Engineer: The target is a ribbon-helix-helix domain-containing protein from Vibrio: MVGKFIFEKSSSTYIKKSRSVRVLGHTTSISLENKYWEILDEISRKENMSRGMIISKIYQEAIDNDVKINNFSSILRTVCVIYLESNQKKSV

The starting nanobody, numbered sequentially along its chain, is: QVQLQESGGGLVQAGGSLRLSCAASAASAFIIEMGWYRQAPGKERAAAAAASRTGGTWAADSVKGRFTISRDNAKNTVYLQMNSLKPEDTAVYYCAALRGILFPKEYWGQGTQVTVSS

The predicted pose of the binder on its target:
Amino acid sequence: MVGKFIFEKSSSTYIKKSRSVRVLGHTTSISLENKYWEILDEISRKENMSRGMIISKIYQEAIDNDVKINNFSSILRTVCVIYLESNQKKSV
Amino acid sequence: QVQLQESGGGLVQAGGSLRLSCAASAASAFIIEMGWYRQAPGKERAAAAAASRTGGTWAADSVKGRFTISRDNAKNTVYLQMNSLKPEDTAVYYCAALRGILFPKEYWGQGTQVTVSS
Repeated sequence: MVGKFIFEKSSSTYIKKSRSVRVLGHTTSISLENKYWEILDEISRKENMSRGMIISKIYQEAIDNDVKINNFSSILRTVCVIYLESNQKKSV
Repeated sequence: QVQLQESGGGLVQAGGSLRLSCAASAASAFIIEMGWYRQAPGKERAAAAAASRTGGTWAADSVKGRFTISRDNAKNTVYLQMNSLKPEDTAVYYCAALRGILFPKEYWGQGTQVTVSS
């Protein structure tokens, strides 16, 4: 009667991908696990801004607050977690 | 670097209505909260209503049921519908925004005058 659906395929969510991104007028390479690229794309859609612009604004926020940027990928992962947490906090 | 532009203030009779609008600059991302504060003559600035990016709203007890806040995230704009206005609502109304994920910062508009006559 009702057919079985094909099992969900893995997207290799934990595998790192490097992408060239323009950050404040400079091209840089950023390496993140695929899941974080997916979250950044979700942020891009919800904020109605390009992924590059989202990343640039996060970089600027860190610089403006005197954060020493030794590992920008770590900062981006942190932002992804904070963003997801804010999406979960709704009125009960 | 967030600029807030307020509109909709003015003079209105008691029992009347006004709708305030506040738009943040179009390129602003991560505006996690927007709201309205008011300062009546001789009083401290006090929060009137606020809306989070995720749909939560809050209103002070003094305006609850009369003021309704709403937010259009696509336009980075917040609206305050003010109904059943009283002379006590006379104040300068300031738009405020909280922006940033890692280091949230407050931004303020210039204020718009609301005057409620008897």

Analyst: All structures and binding effects here are computed predictions, not laboratory measurements.

Engineer: What does F30→Y + G100→S do to the binder?

Analyst: F30, in CDR1, lies against target I43, E47, I54 and I58, while G100, in CDR3, grazes target E61. The mutant is expected to reduce affinity. It has no reliable pose to explain why, and the starting design remains the parent, the one carried forward.

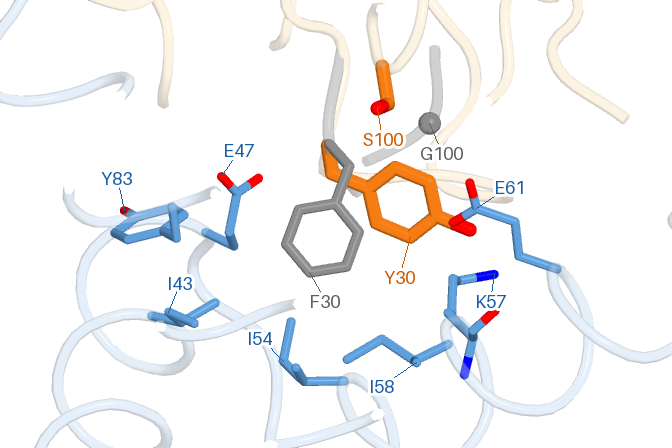
F30→Y + G100→S near target I43, E47 and E61, with old side chains gray, new ones orange and target residues blue. Throughout, dashed lines are the polar contacts of just the one model drawn; the text goes by what most predictions agree on, which may be fewer bonds.

Engineer: And R99→N + G100→K?

Analyst: Binder R99 sits near the like charge of target K57, and G100 beside target E61. Although the new charges look complementary, affinity is expected to fall. No dependable pose emerges to show whether they pair.

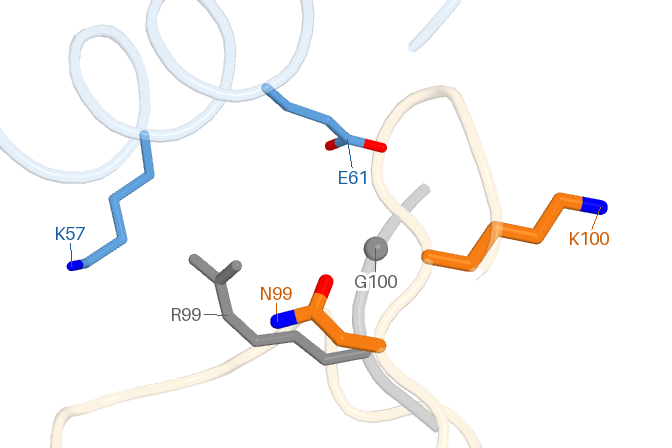
R99→N + G100→K beside target K57 and E61.

Engineer: What about A27→Q + L102→Y?

Analyst: A27 has no stable contact; L102 touches target V79 and hydrogen-bonds through its backbone to target E61. This pair is expected to reduce affinity. Placement is uncertain, though tyrosine may be too bulky at 102.

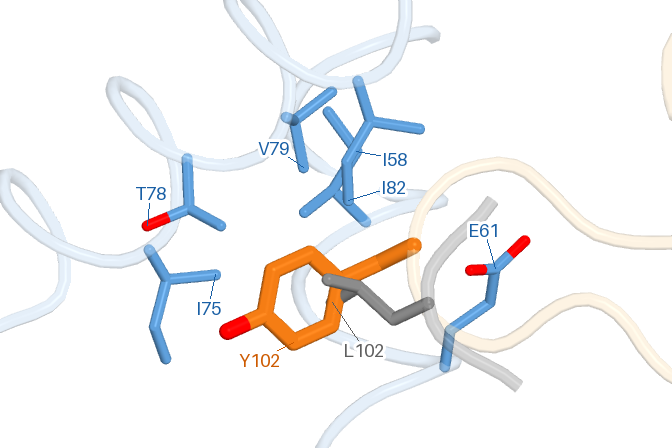
L102→Y among target E61, I75 and V79.

Engineer: How does F30→R + G56→H fare?

Analyst: F30 covers a largely hydrophobic patch, and G56, in CDR2, skims target S91. Reduced affinity is expected, with no trustworthy pose. A charge among the target's isoleucines could be costly, but neither edit is tested alone.

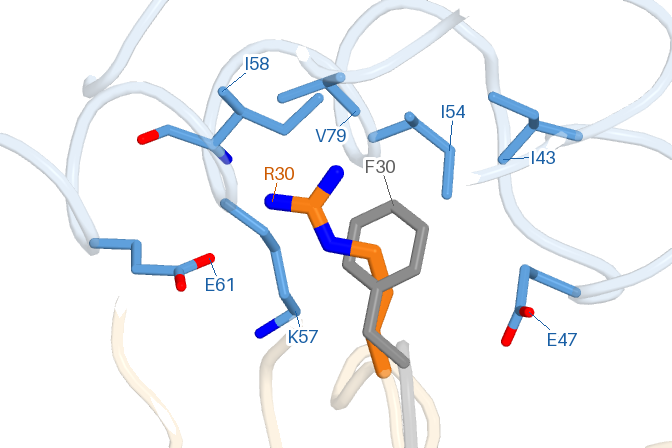
F30→R near target I43, E47, I54 and I58.

Engineer: What happens with I32→V + G100→H?

Analyst: I32 has no steady partner, and G100 only brushes target E61. The mutant is expected to enhance affinity greatly and becomes the parent. V32 meets target S86, H100 rests on target I82, and the pose shifts. Binder S28 and A29 gain hydrogen bonds to target E47, while binder R53 loses its salt bridge there and F30 leaves target I54 and I58. The gain may come from this overall reseating.

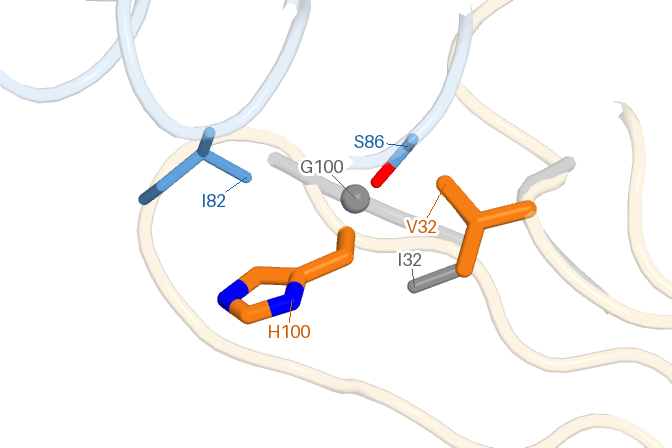
I32→V + G100→H with target I82 and S86.

Engineer: And F30→H + L102→V + F103→Y?

Analyst: On the target, F30 now contacts I43 and E47; L102 contacts A62, I75 and V79; and F103 contacts N65 and V67. A large reduction in affinity is expected. No pose is convincing, perhaps because three hydrophobic contacts become smaller or more polar together.

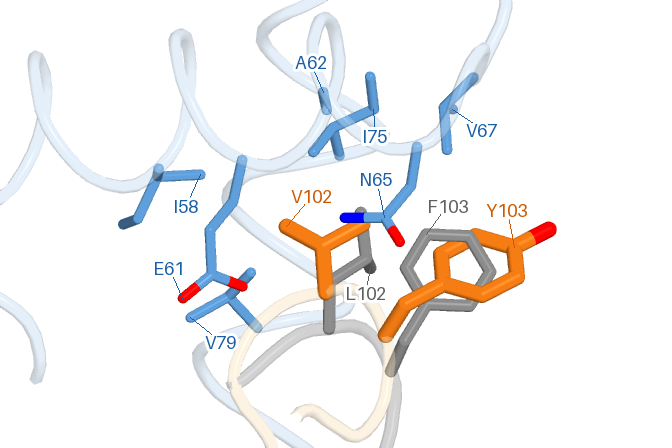
L102→V + F103→Y near target A62, N65, V67 and I75.

Engineer: What comes of R53→K + R99→Y?

Analyst: R53 hydrogen-bonds to target N87, and R99 hardly reaches target K57. These edits are expected to enhance affinity, and both are kept. K53 packs and hydrogen-bonds with target S86 and N87, and binder T54 gains a bond to the backbone of target Q88. Y99 stays peripheral. Better CDR2 fit or less charge repulsion could each contribute.

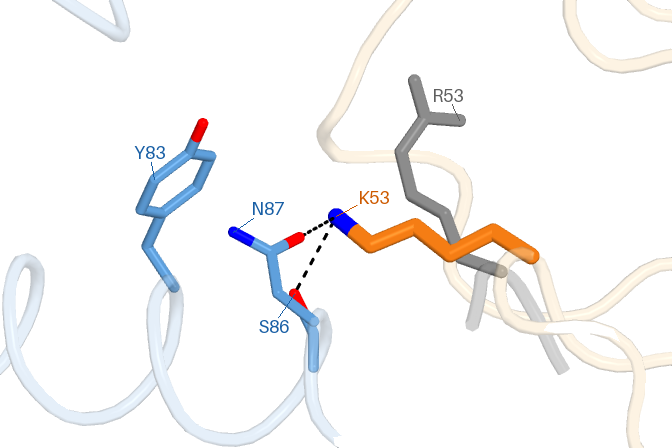
R53→K beside target Y83, S86 and N87.

Engineer: How about S28→V + I101→V + L102→A?

Analyst: S28 bonds to target E47, I101 touches target K57 and V79, and L102 sits among target A62, I75 and V79. Affinity is expected to drop sharply. The pose is unresolved, but losing a hydroxyl and trimming two hydrophobic side chains plausibly loosens both loops.

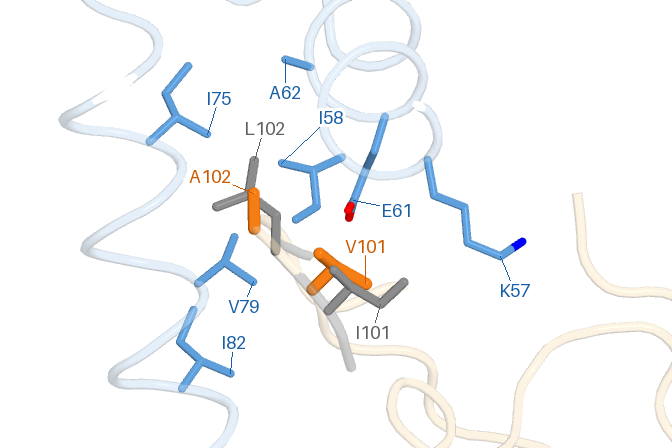
I101→V + L102→A among target K57, A62, I75 and V79.

Engineer: What does G56→P do?

Analyst: G56 lightly touches target K90 and V92. The edit is expected to reduce affinity. Proline leans on target K90, but binder K53 and T54 lose their bonds to target S86 and Q88, suggesting that its rigid backbone distorts CDR2.

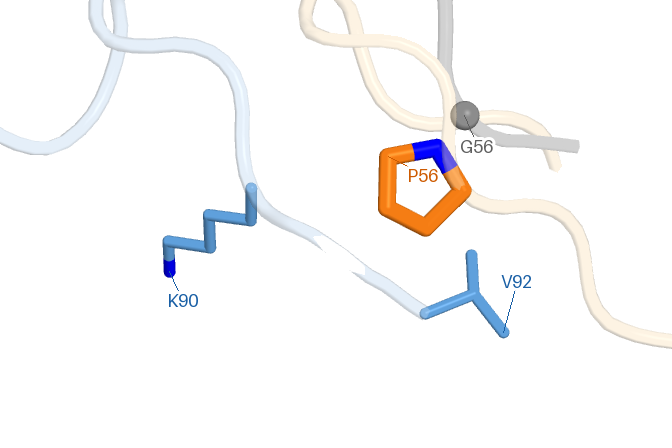
G56→P near target K90 and V92.

Engineer: And A27→S + F30→K + I101→K?

Analyst: A27 grazes target E47, F30 lies on target I43 and E47, and I101 on target K57 and V79. This mutant is expected to reduce affinity greatly. It lacks a reliable pose; burying two lysines may be the difficulty.

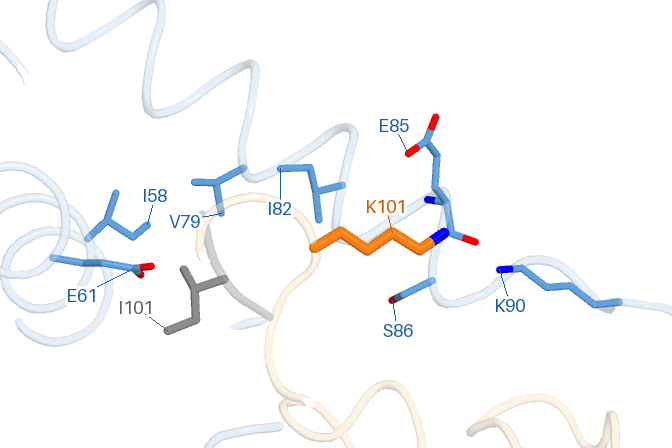
I101→K near target I58, E61, V79 and I82.

Engineer: What about G56→S + F103→P?

Analyst: G56 skims target K90 and V92. F103 contacts target E61, N65 and V67, with a backbone bond to E61. Much lower affinity is expected. P103 keeps only N65, and binder L102 also loses its bond to target E61, although binder K105 gains a salt bridge there. Proline lacks both the aromatic ring and a backbone NH, which probably matters.

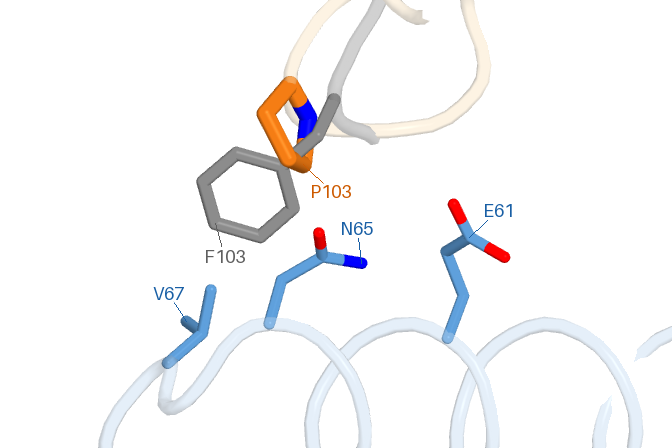
F103→P beside target E61, N65 and V67.

Engineer: How does S28→G + Y99→F compare with the parent?

Analyst: S28 hydrogen-bonds to target E47, while Y99 just reaches target K57. The pair is expected to reduce affinity. G28 bonds to E47 through its backbone instead, binder F30 slips off that residue, and F99 has no steady contact. Glycine may leave CDR1 too flexible.

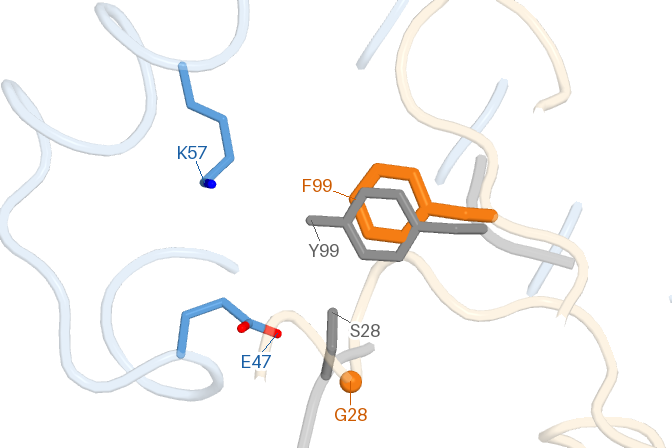
S28→G + Y99→F with target E47 and K57.

Engineer: What happens with T54→V + G56→D + I101→L?

Analyst: T54 contacts target N87 and Q88, G56 brushes target K90 and V92, and I101 touches target K57 and V79. Enhanced affinity is expected, making this the parent. V54 forms a backbone bond to target K89; D56 lies against target K89 and K90, bonding to the latter's backbone; L101 meets target K57, I58 and E61. An acid plausibly suits those lysines, but no edit can be credited alone.

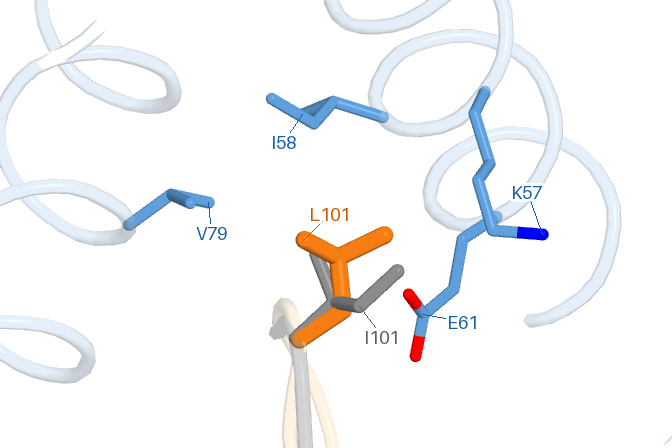
I101→L among target K57, I58, E61 and V79.

Engineer: And G55→W + L101→Y?

Analyst: G55 scarcely meets target K89, and L101 spans target K57, I58 and E61. The mutant is expected to reduce affinity substantially. W55 gains target Q88 and K89, but Y101 retains only K57, and binder K53 loses its bonds to target S86 and N87. The large rings may displace their neighbours.

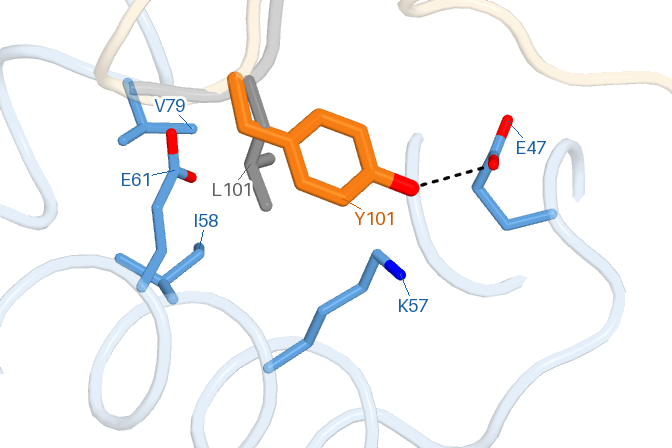
L101→Y near target K57, I58 and E61.

Engineer: What of G55→Y + L102→I?

Analyst: G55 borders target K89, while L102 nestles among target E61, A62, I75 and V79. A steep fall in affinity is expected. Y55 finds no stable partner, I102 trades target V79 for I58, and binder K53 loses its packing with target S86 and N87. That recurring disturbance suggests bulk at 55 unsettles CDR2.

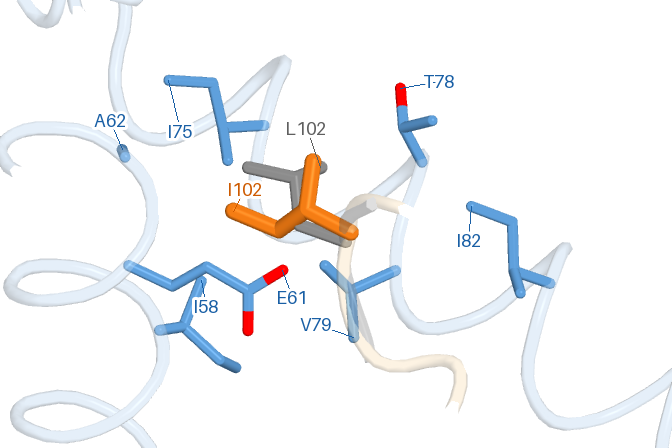
L102→I among target I58, A62, I75 and V79.

Engineer: How does H100→L + F103→Y fare?

Analyst: H100 rests on target I82, and F103 on target E61, N65 and V67. These edits are expected to reduce affinity. Most contacts survive, though binder positions 102 and 103 stop packing against target E61. So small a change leaves the cause unclear.

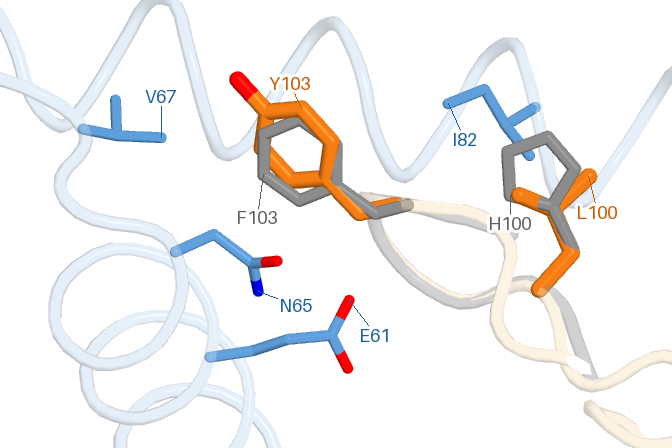
H100→L + F103→Y with target E61, N65, V67 and I82.

Engineer: What does A29→V do?

Analyst: A29 holds target E47 through a backbone hydrogen bond. The edit is expected to enhance affinity and is carried forward. Valine keeps that bond and adds contact with target K46, E47 and Y83, so its extra methyl groups probably fill unused space.

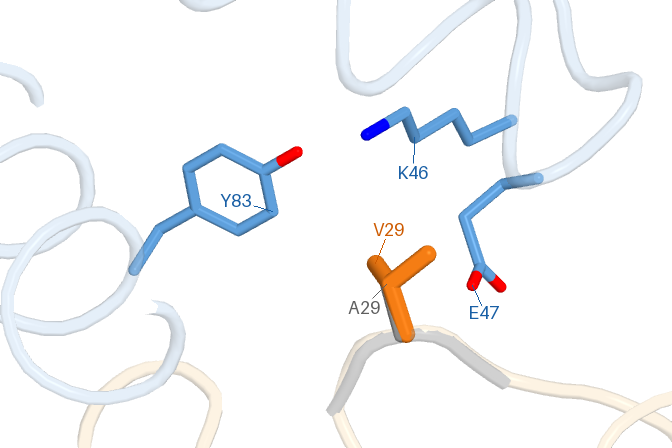
A29→V beside target K46, E47 and Y83.

Engineer: And G55→Q + L102→Q?

Analyst: G55 grazes target K89, and L102 contacts target E61, A62, I75 and V79. Lower affinity is expected. Q55 remains marginal, while Q102 adds hydrogen bonds to target I58 and E61 but leaves A62 and I75. Those bonds apparently cannot replace hydrophobic packing.

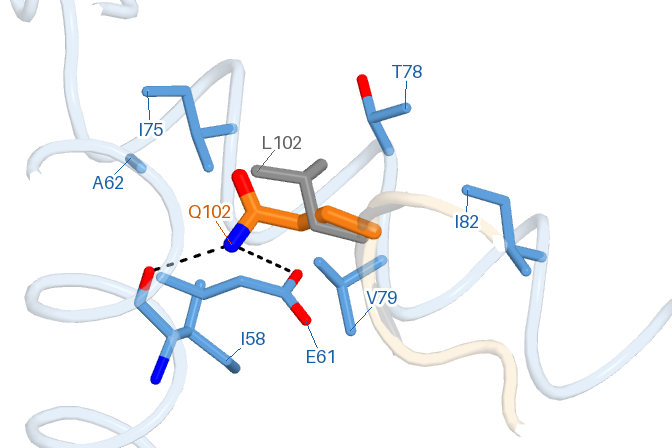
L102→Q among target I58, E61, A62 and I75.

Engineer: What about Y99→Q + F103→R?

Analyst: Y99 brushes target K57, and F103 covers target E61, N65 and V67. The mutant is expected to reduce affinity markedly. Q99 stays peripheral; R103 keeps the backbone bond to target E61 but packs only against N65. Losing the phenyl ring is the likelier cause.

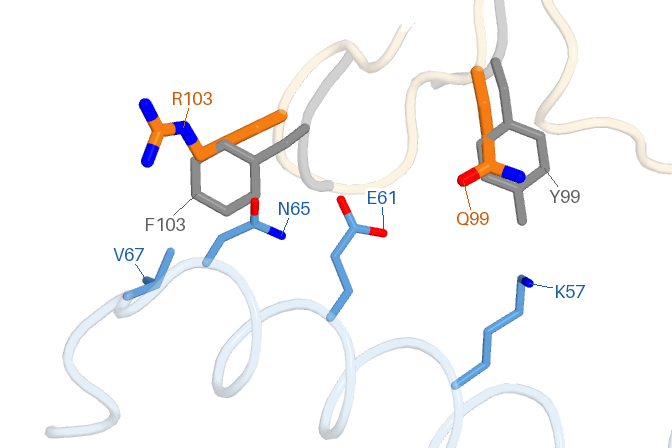
Y99→Q + F103→R near target K57, E61, N65 and V67.

Engineer: Which design is best overall?

Analyst: The one carrying A29→V + I32→V + R53→K + T54→V + G56→D + R99→Y + G100→H + I101→L. Its interface is confidently modelled, and its expected affinity is far above that of the start. Its sequence is: QVQLQESGGGLVQAGGSLRLSCAASAASVFIVEMGWYRQAPGKERAAAAAASKVGDTWAADSVKGRFTISRDNAKNTVYLQMNSLKPEDTAVYYCAALYHLLFPKEYWGQGTQVTVSS

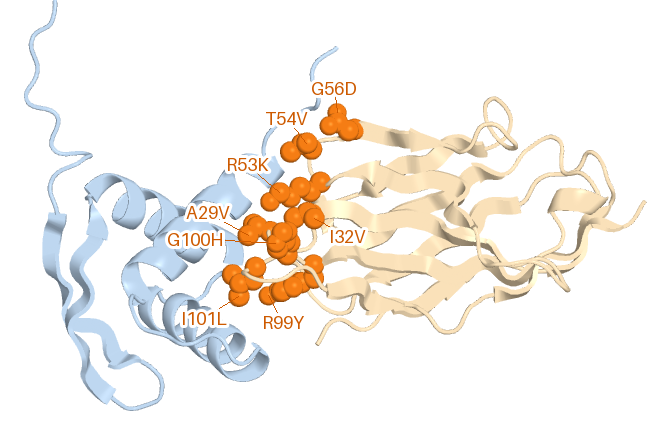
The final complex, with the target pale blue, the binder pale orange and side chains that differ from the start as orange spheres.

Engineer: What does this target want from a binder?

Analyst: The predictions favor hydrophobic CDR3 side chains of closely matched shape: leucine at 101 against target K57 and I58, leucine at 102 among target A62, I75 and V79, and phenylalanine at 103 over target N65 and V67. The last two also bond to target E61 through the backbone. Histidine at 100 and valine at 32 meet target I82 and S86.

Around target E47, they favor serine at 28 for hydrogen bonding, with valine at 29 and phenylalanine at 30 for packing. In CDR2, they favor lysine at 53 bonding to target S86 and N87, and valine at 54 and aspartate at 56 along target K89 and K90.

They disfavor proline at 56 or 103, large rings at 55, and polar or charged replacements at 30 and 101 to 103. Most of these preferences are inferred from combined edits; only valine at 29 and proline at 56 are assessed alone.